Q: The target is a hemerythrin-like, metal-binding protein from Anaeromyxobacter, with this sequence: MGMEWTARLAVGIDDIDAQHQELFRRVNGLVTAMGERRGREELAEVVAFLRAYVDVHFAAEARLMARSRYPGRAFHAAEHAHFRAQVEELAARIAAEGPESHHAVKLAGILCEWLRQHVLLTDRQLADHVRAEDLLDDGWRGGGEG

The starting design is a 67-residue minibinder: QFNFNFDDFEDLSPEEILERLKEVLEELEEAIEEPDDEEEELEYFLIEQPVPLAYQLVYAFEQEEEQ

In silico complex, binder last:
Amino acid sequence: MGMEWTARLAVGIDDIDAQHQELFRRVNGLVTAMGERRGREELAEVVAFLRAYVDVHFAAEARLMARSRYPGRAFHAAEHAHFRAQVEELAARIAAEGPESHHAVKLAGILCEWLRQHVLLTDRQLADHVRAEDLLDDGWRGGGEG
Amino acid sequence: QFNFNFDDFEDLSPEEILERLKEVLEELEEAIEEPDDEEEELEYFLIEQPVPLAYQLVYAFEQEEEQ
Repeated sequence: MGMEWTARLAVGIDDIDAQHQELFRRVNGLVTAMGERRGREELAEVVAFLRAYVDVHFAAEARLMARSRYPGRAFHAAEHAHFRAQVEELAARIAAEGPESHHAVKLAGILCEWLRQHVLLTDRQLADHVRAEDLLDDGWRGGGEG
Repeated sequence: QFNFNFDDFEDLSPEEILERLKEVLEELEEAIEEPDDEEEELEYFLIEQPVPLAYQLVYAFEQEEEQ
């Protein structure tokens, strides 16, 4: 069935919401690949995507936290570091062993923890702070290259 | 309050993994049958999604090995 995105998961910051939706789309591609008997190859590709995703997503949020002087920055960054470490460890295990069934279970656990702790709670707290600071109007979209 | 440790699956055969995931899914379905409010409903919805994904992946891995 895959993982369904719902508007209830949106935190109200366009770039962050788009990145969360991309994560869901890429994970859902595993369901399609399984129907094509490419599950092992697609698992490795999704984990590689997660490694790139953490770089883009965490950089975007770090800039937002710095611009808004978010008081929860240290805790938020610690969650990023934890997720990154889980993804890197899984990627290393797959590279050493080849993709196996227990890696798929580990991926599911990583995603569950990420969605519950980070997407639902921690990113929503950041978005609430940003909205209170009126930073949504200009810095998120227009200033990204500056 | 659901607490599933996804790290305990390293020593299980694929058949044992599938059986455990099925048990976990049944527990989740019982736990989320009657959410009390919209926030709880959303949390349960997210918790339920990764387990069927893991099941489908493990099943697909077994089908690839048969080839």

Where does it sit on the target?

A: On a mostly helical surface, where the target's nonpolar L9, M34, V105 and L120 are bordered by its charged R8, R40 and R116. The binder's second helix supplies most contacts, helped by its opening loop and first helix. All structures and binding effects here are predictions from modelled interfaces, not measurements.

Q: Predict the consequence of the binder mutations L53→D + L57→Y + Q63→S for target engagement.

A: In helix 2, L53 grazes the target's V27 and L111, L57 rests against its L30, M34 and A104, and Q63 brushes its R37. Predicted engagement is far weaker, with no reliable pose. A charge and a bulky ring may both suit this nonpolar patch poorly. The starting design remains the parent.

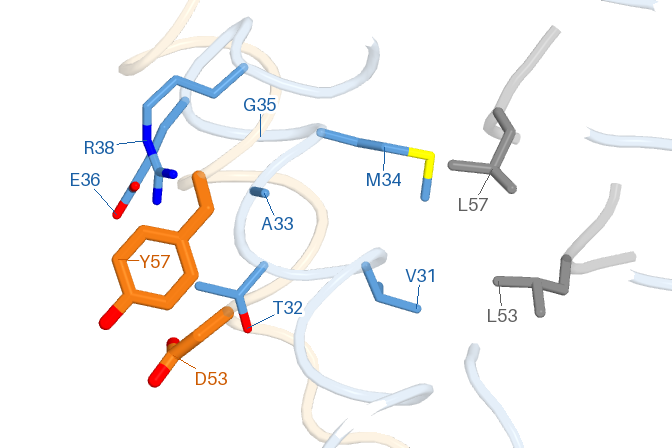
L53→D + L57→Y overlaid on the parent's pose near target V31, M34 and R38, with old side chains gray, new ones orange and target residues blue. Each close-up shows one of several predicted models, with close polar atoms joined by dashes; the text follows the consensus of the predictions, so the two can differ.

Q: Does F45→K + A60→L make the association less stable?

A: In helix 2, F45 lies against target E4 and T6, and A60 against target M34. Yes, predicted stability falls, so the parent stays. The pose is uncertain, but losing the ring or crowding M34 could be responsible.

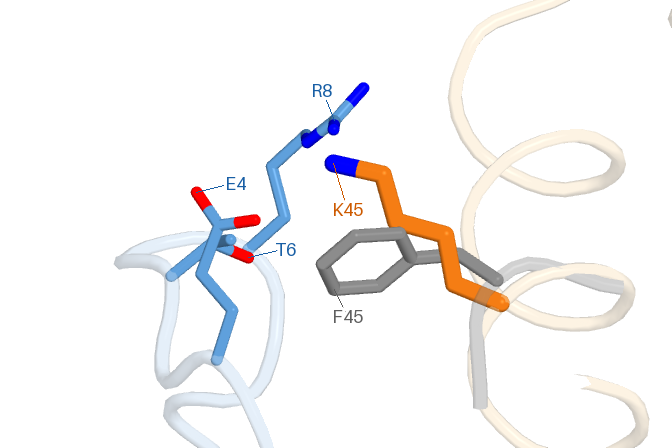
F45→K beside target E4, T6 and R8.

Q: Is E43→D + L57→M harmful or helpful to the complex?

A: In helix 2, E43 forms a salt bridge with target R116, while L57 meets target L30, M34 and A104. The pair is predicted to help, and this variant becomes the parent. M57 keeps those contacts and reaches target L43, perhaps because methionine is longer and more flexible. D43 has no steady partner, but binder E48 takes over the bridge.

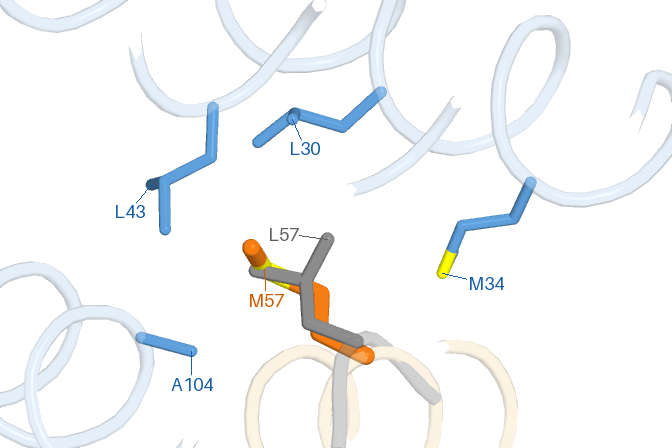
L57→M among target L30, M34, L43 and A104.

Q: How does F45→R + V58→H + E65→D look for binding?

A: Along helix 2, F45 now skims target E4, V58 contacts target S101, and E65 pairs with target R40. Poor; predicted binding deteriorates sharply, and the parent stays. No dependable pose emerges. Histidine may be too large here, or aspartate too short to reach R40.

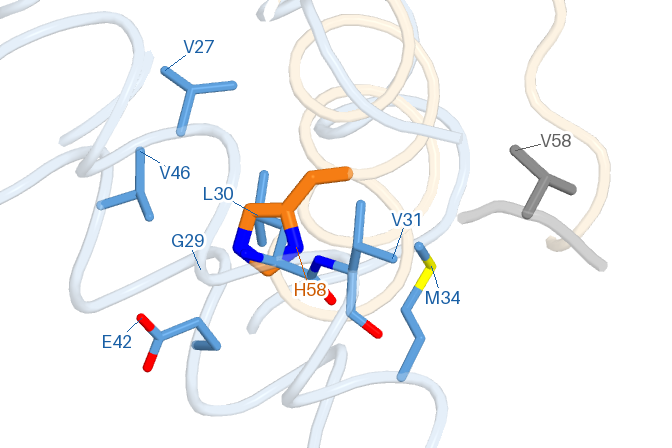
V58→H overlaid on the parent's pose, with target V27, L30, V31 and M34.

Q: Can I order P14→N + L42→E without worrying about losing binding?

A: P14, in helix 1, lightly touches target S101, and L42, in helix 2, leans on target R8. No, binding is expected to drop steeply, so the parent stays. The model cannot place this variant reliably. Glutamate might pair with R8, but probably sits badly beside the target's nearby leucines.

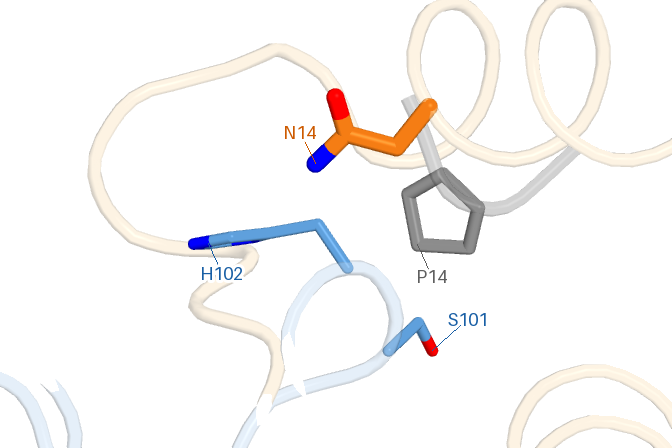
P14→N overlaid on the parent's pose near target S101 and H102.

Q: What do you predict F6→Y + F9→L + E10→D does to engagement?

A: In the opening loop, F6 covers target V105 and G109, F9 also meets V105, and E10 bridges to target R93. Engagement is predicted to be much weaker, with no settled pose, and the parent stays. The loop may depend on the shape of its rings and the reach of its glutamate.

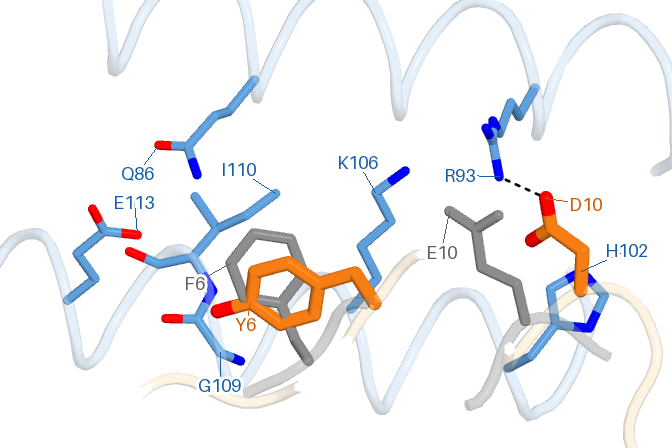
F6→Y + E10→D with target R93, H102, K106 and G109.

Q: Does L42→F + P50→L + Q63→E destabilize the association?

A: L42 contacts target R8, and Q63 has a backbone hydrogen bond with target R37. Midway along helix 2, P50 nestles among target M3, A108, L111, C112 and L115. Yes, the modelled association is less stable, and the parent stays. F42 moves onto target L9 and L120, L50 loses A108 and L115, and E63 lets go of R37. The larger side chains may keep the helix from seating closely.

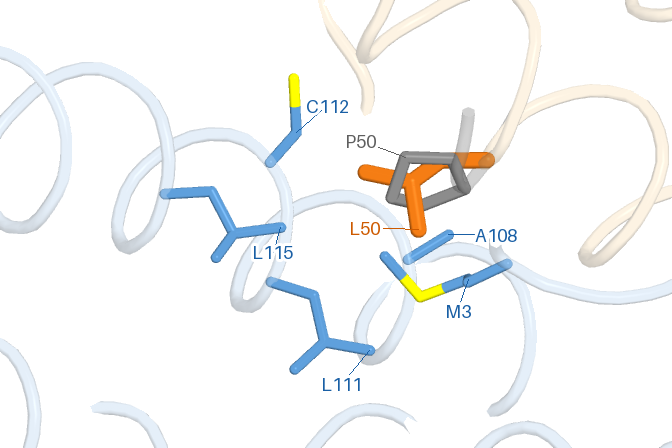
P50→L among target M3, A108, L111, C112 and L115.

Q: Would F61→L + Q63→K harm or help the complex?

A: Late in helix 2, F61 spans target G39, R40, L43, E100 and S101, while Q63 bonds with target R37. The predicted harm is large, so the parent stays. There is no trustworthy pose. Leucine offers less surface, and the target's arginines may repel lysine.

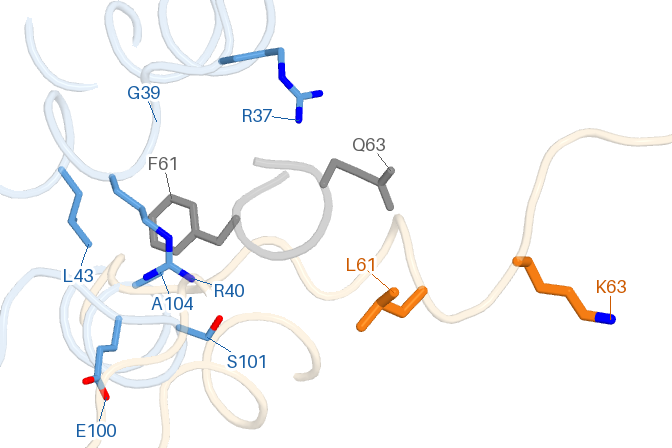
F61→L + Q63→K overlaid on the parent's pose near target R37, R40 and S101.

Q: What is the binding outlook for F4→W + Q56→F + F61→Y?

A: The loop's F4 covers target V105, A108 and G109. In helix 2, Q56 hydrogen-bonds to the backbone of target M1, and F61 lies between target R40 and S101. Very poor; computed binding falls far below that of the parent, which stays. No clear pose forms. All three side chains grow, which may crowd the interface, and phenylalanine cannot supply glutamine's hydrogen bond.

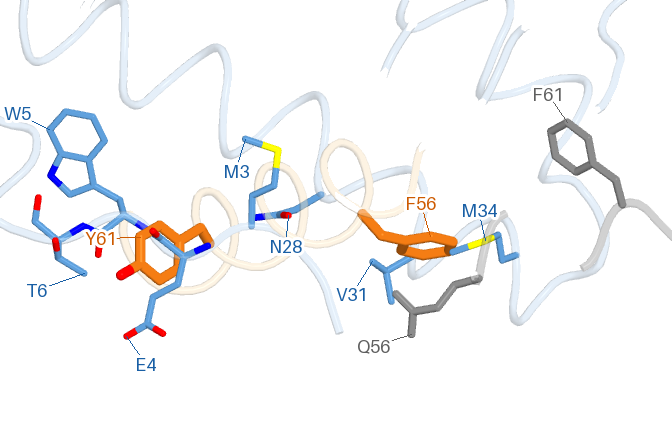
Q56→F + F61→Y overlaid on the parent's pose, with target M3, E4, V31 and M34.

Q: Can I order P14→N + P50→S without risking binding?

A: P14 just reaches target S101, and P50 sits in the patch around target M3, L111 and C112. Yes, binding is predicted to improve, making this the parent. N14 hydrogen-bonds to S101, S50 keeps only C112, and binder E41 gains a salt bridge to target R8. The new bonds may help, and removing proline may relax helix 2. The earlier loss with P14→N now seems more likely due to L42→E.

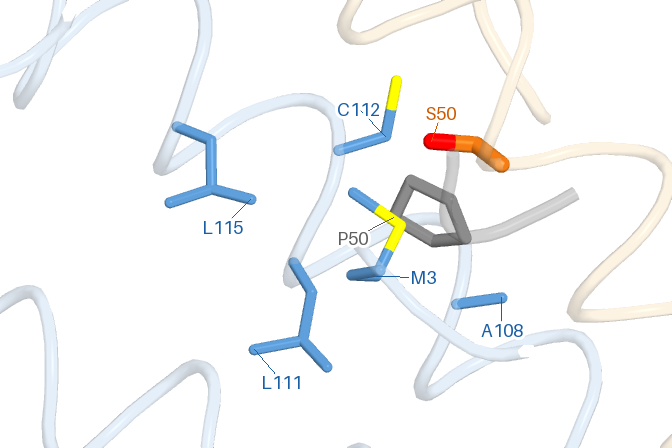
P50→S among target M3, A108, L111, C112 and L115.

Q: Predict how V24→G + Q56→E + F61→L affects engagement.

A: V24, in helix 1, has no steady target contact. Q56 bonds to the backbone of target M1 and G2, and F61 spreads across target residues including M34, R40, L43 and S101. Predicted engagement is stronger, and all three mutations carry forward. E56 keeps the G2 bond and lies against target M1 and V31. L61 retains target M34, G39, R40 and S101, while G24 stays off the interface. Leucine is thus tolerated at 61 here, casting suspicion on Q63→K in the earlier pairing.

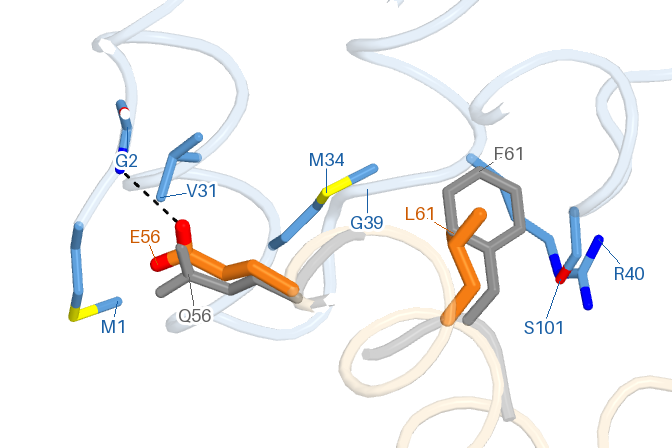
Q56→E + F61→L with target M1, G2, V31, M34 and R40.

Q: Is the association less stable with D7→N + D11→G + L28→V?

A: The loop's D7 bridges to target K106; neither D11 nearby nor L28 in helix 1 steadily touches the target. No, the computed association becomes more stable, giving a new parent. N7 only grazes K106, while binder D43 and A54 gain contacts with target L120 and V105, respectively. Contacts at the mutated positions do not explain the gain.

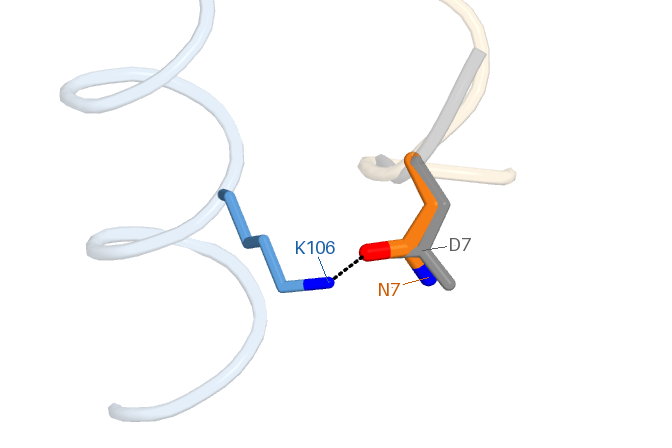
D7→N beside target K106.

Q: Is E39→M + L61→T + E65→Y helpful or harmful?

A: Early in helix 2, E39 contacts target L121. At the far end, L61 sits against target M34 and R40, and E65 bridges to R40. The prediction is very harmful, so the parent stays. The binder shifts: M39 loses contact, T61 meets target V105, and Y65 meets target H102 and V105. Losing the hold around R40 may let the helix slip.

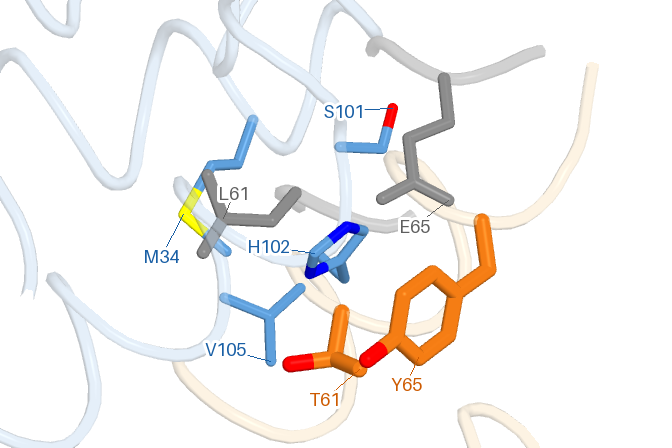
L61→T + E65→Y near target M34, H102 and V105, with the parent overlaid on the variant's pose.

Q: How does F9→Y + Q49→K look?

A: F9 rests on target H102 and V105, and Q49, in helix 2, hydrogen-bonds to the backbone of target E4. Poor; modelled binding deteriorates, and the parent stays. Y9 keeps both partners, but K49 merely brushes the target's N-terminal stretch, making the missing hydrogen bond a plausible cause.

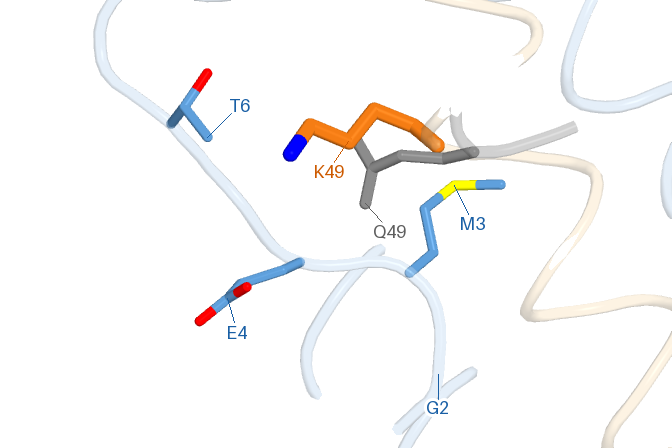
Q49→K beside target G2, M3, E4 and T6.

Q: Could I order F9→L + A54→S and count on keeping binding?

A: F9 touches target H102 and shares target V105 with A54 of helix 2. No, a large drop is predicted, with no convincing pose, and the parent stays. Both mutations may weaken the nonpolar cover over V105. F9→L again accompanies a loss, though it is not isolated.

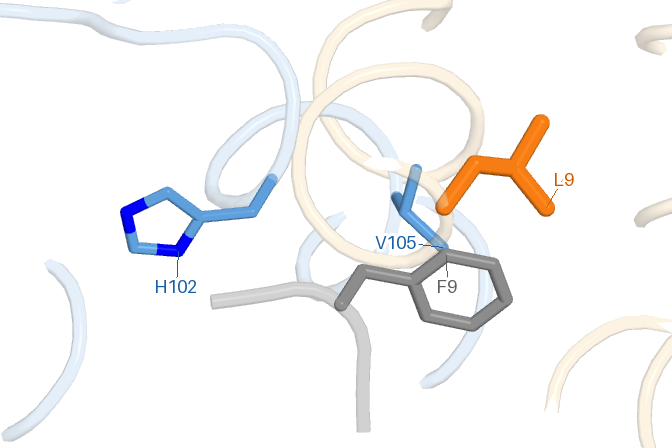
F9→L overlaid on the parent's pose near target H102 and V105.

Q: Predict the consequence of E38→S + E41→R + I47→M for engagement.

A: In helix 2, E38 and E41 both bridge to target R8, and I47 lies along target R116. Much weaker engagement is expected, so the parent stays. M47 contacts target C112 and R116, but S38 and R41 have no steady partners. Losing both bridges and adding positive charge near R8 probably outweighs the extra packing.

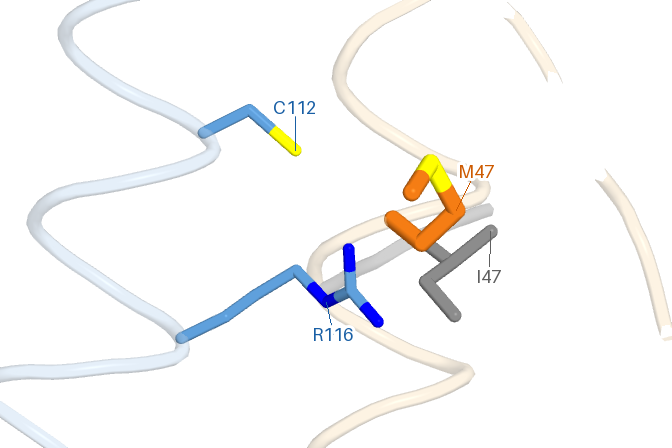
I47→M beside target C112 and R116.

Q: Which design comes out best overall?

A: The one carrying D7→N + D11→G + P14→N + V24→G + L28→V + E43→D + P50→S + Q56→E + L57→M + F61→L. It has a confidently modelled interface and far better predicted binding than the start: QFNFNFNDFEGLSNEEILERLKEGLEEVEEAIEEPDDEEEELDYFLIEQSVPLAYEMVYALEQEEEQ

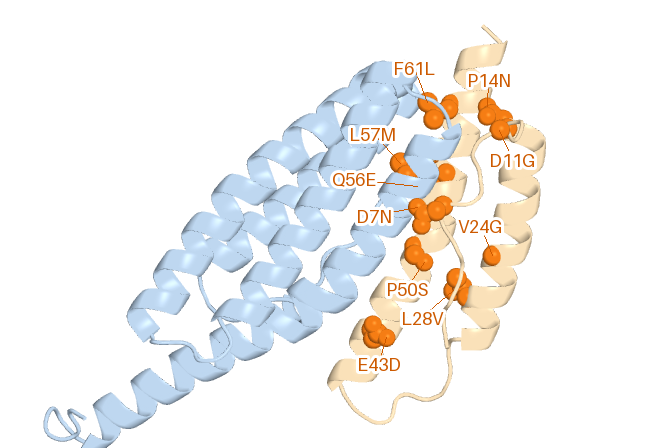
The whole final complex, with the target pale blue, the binder pale orange and side chains that differ from the start as orange spheres.

Q: What does this target want from a binder?

A: The predictions favor a helix with a nonpolar face: L42 and L46 on target L9 and L120, L53 near target V27 and A108, and flexible M57, small A60 and L61 around target M34. Serine suits position 50, against target C112. The loop's aromatic F6 and F9 join A54 over target V105.

They also favor polar anchors. Acidic E38 and E41 pair with target R8, D43 with target R116, and E65 with target R40. Q49 and E56 hydrogen-bond to the target's N-terminal backbone, and N14 to its S101.

Because the mutations come in groups, individual roles remain inferences. Still, the predictions argue against charges at binder positions 42, 45 and 53, positive residues near the target's arginines, bulky replacements at 50 and 56 to 58, and removing the ring at 9.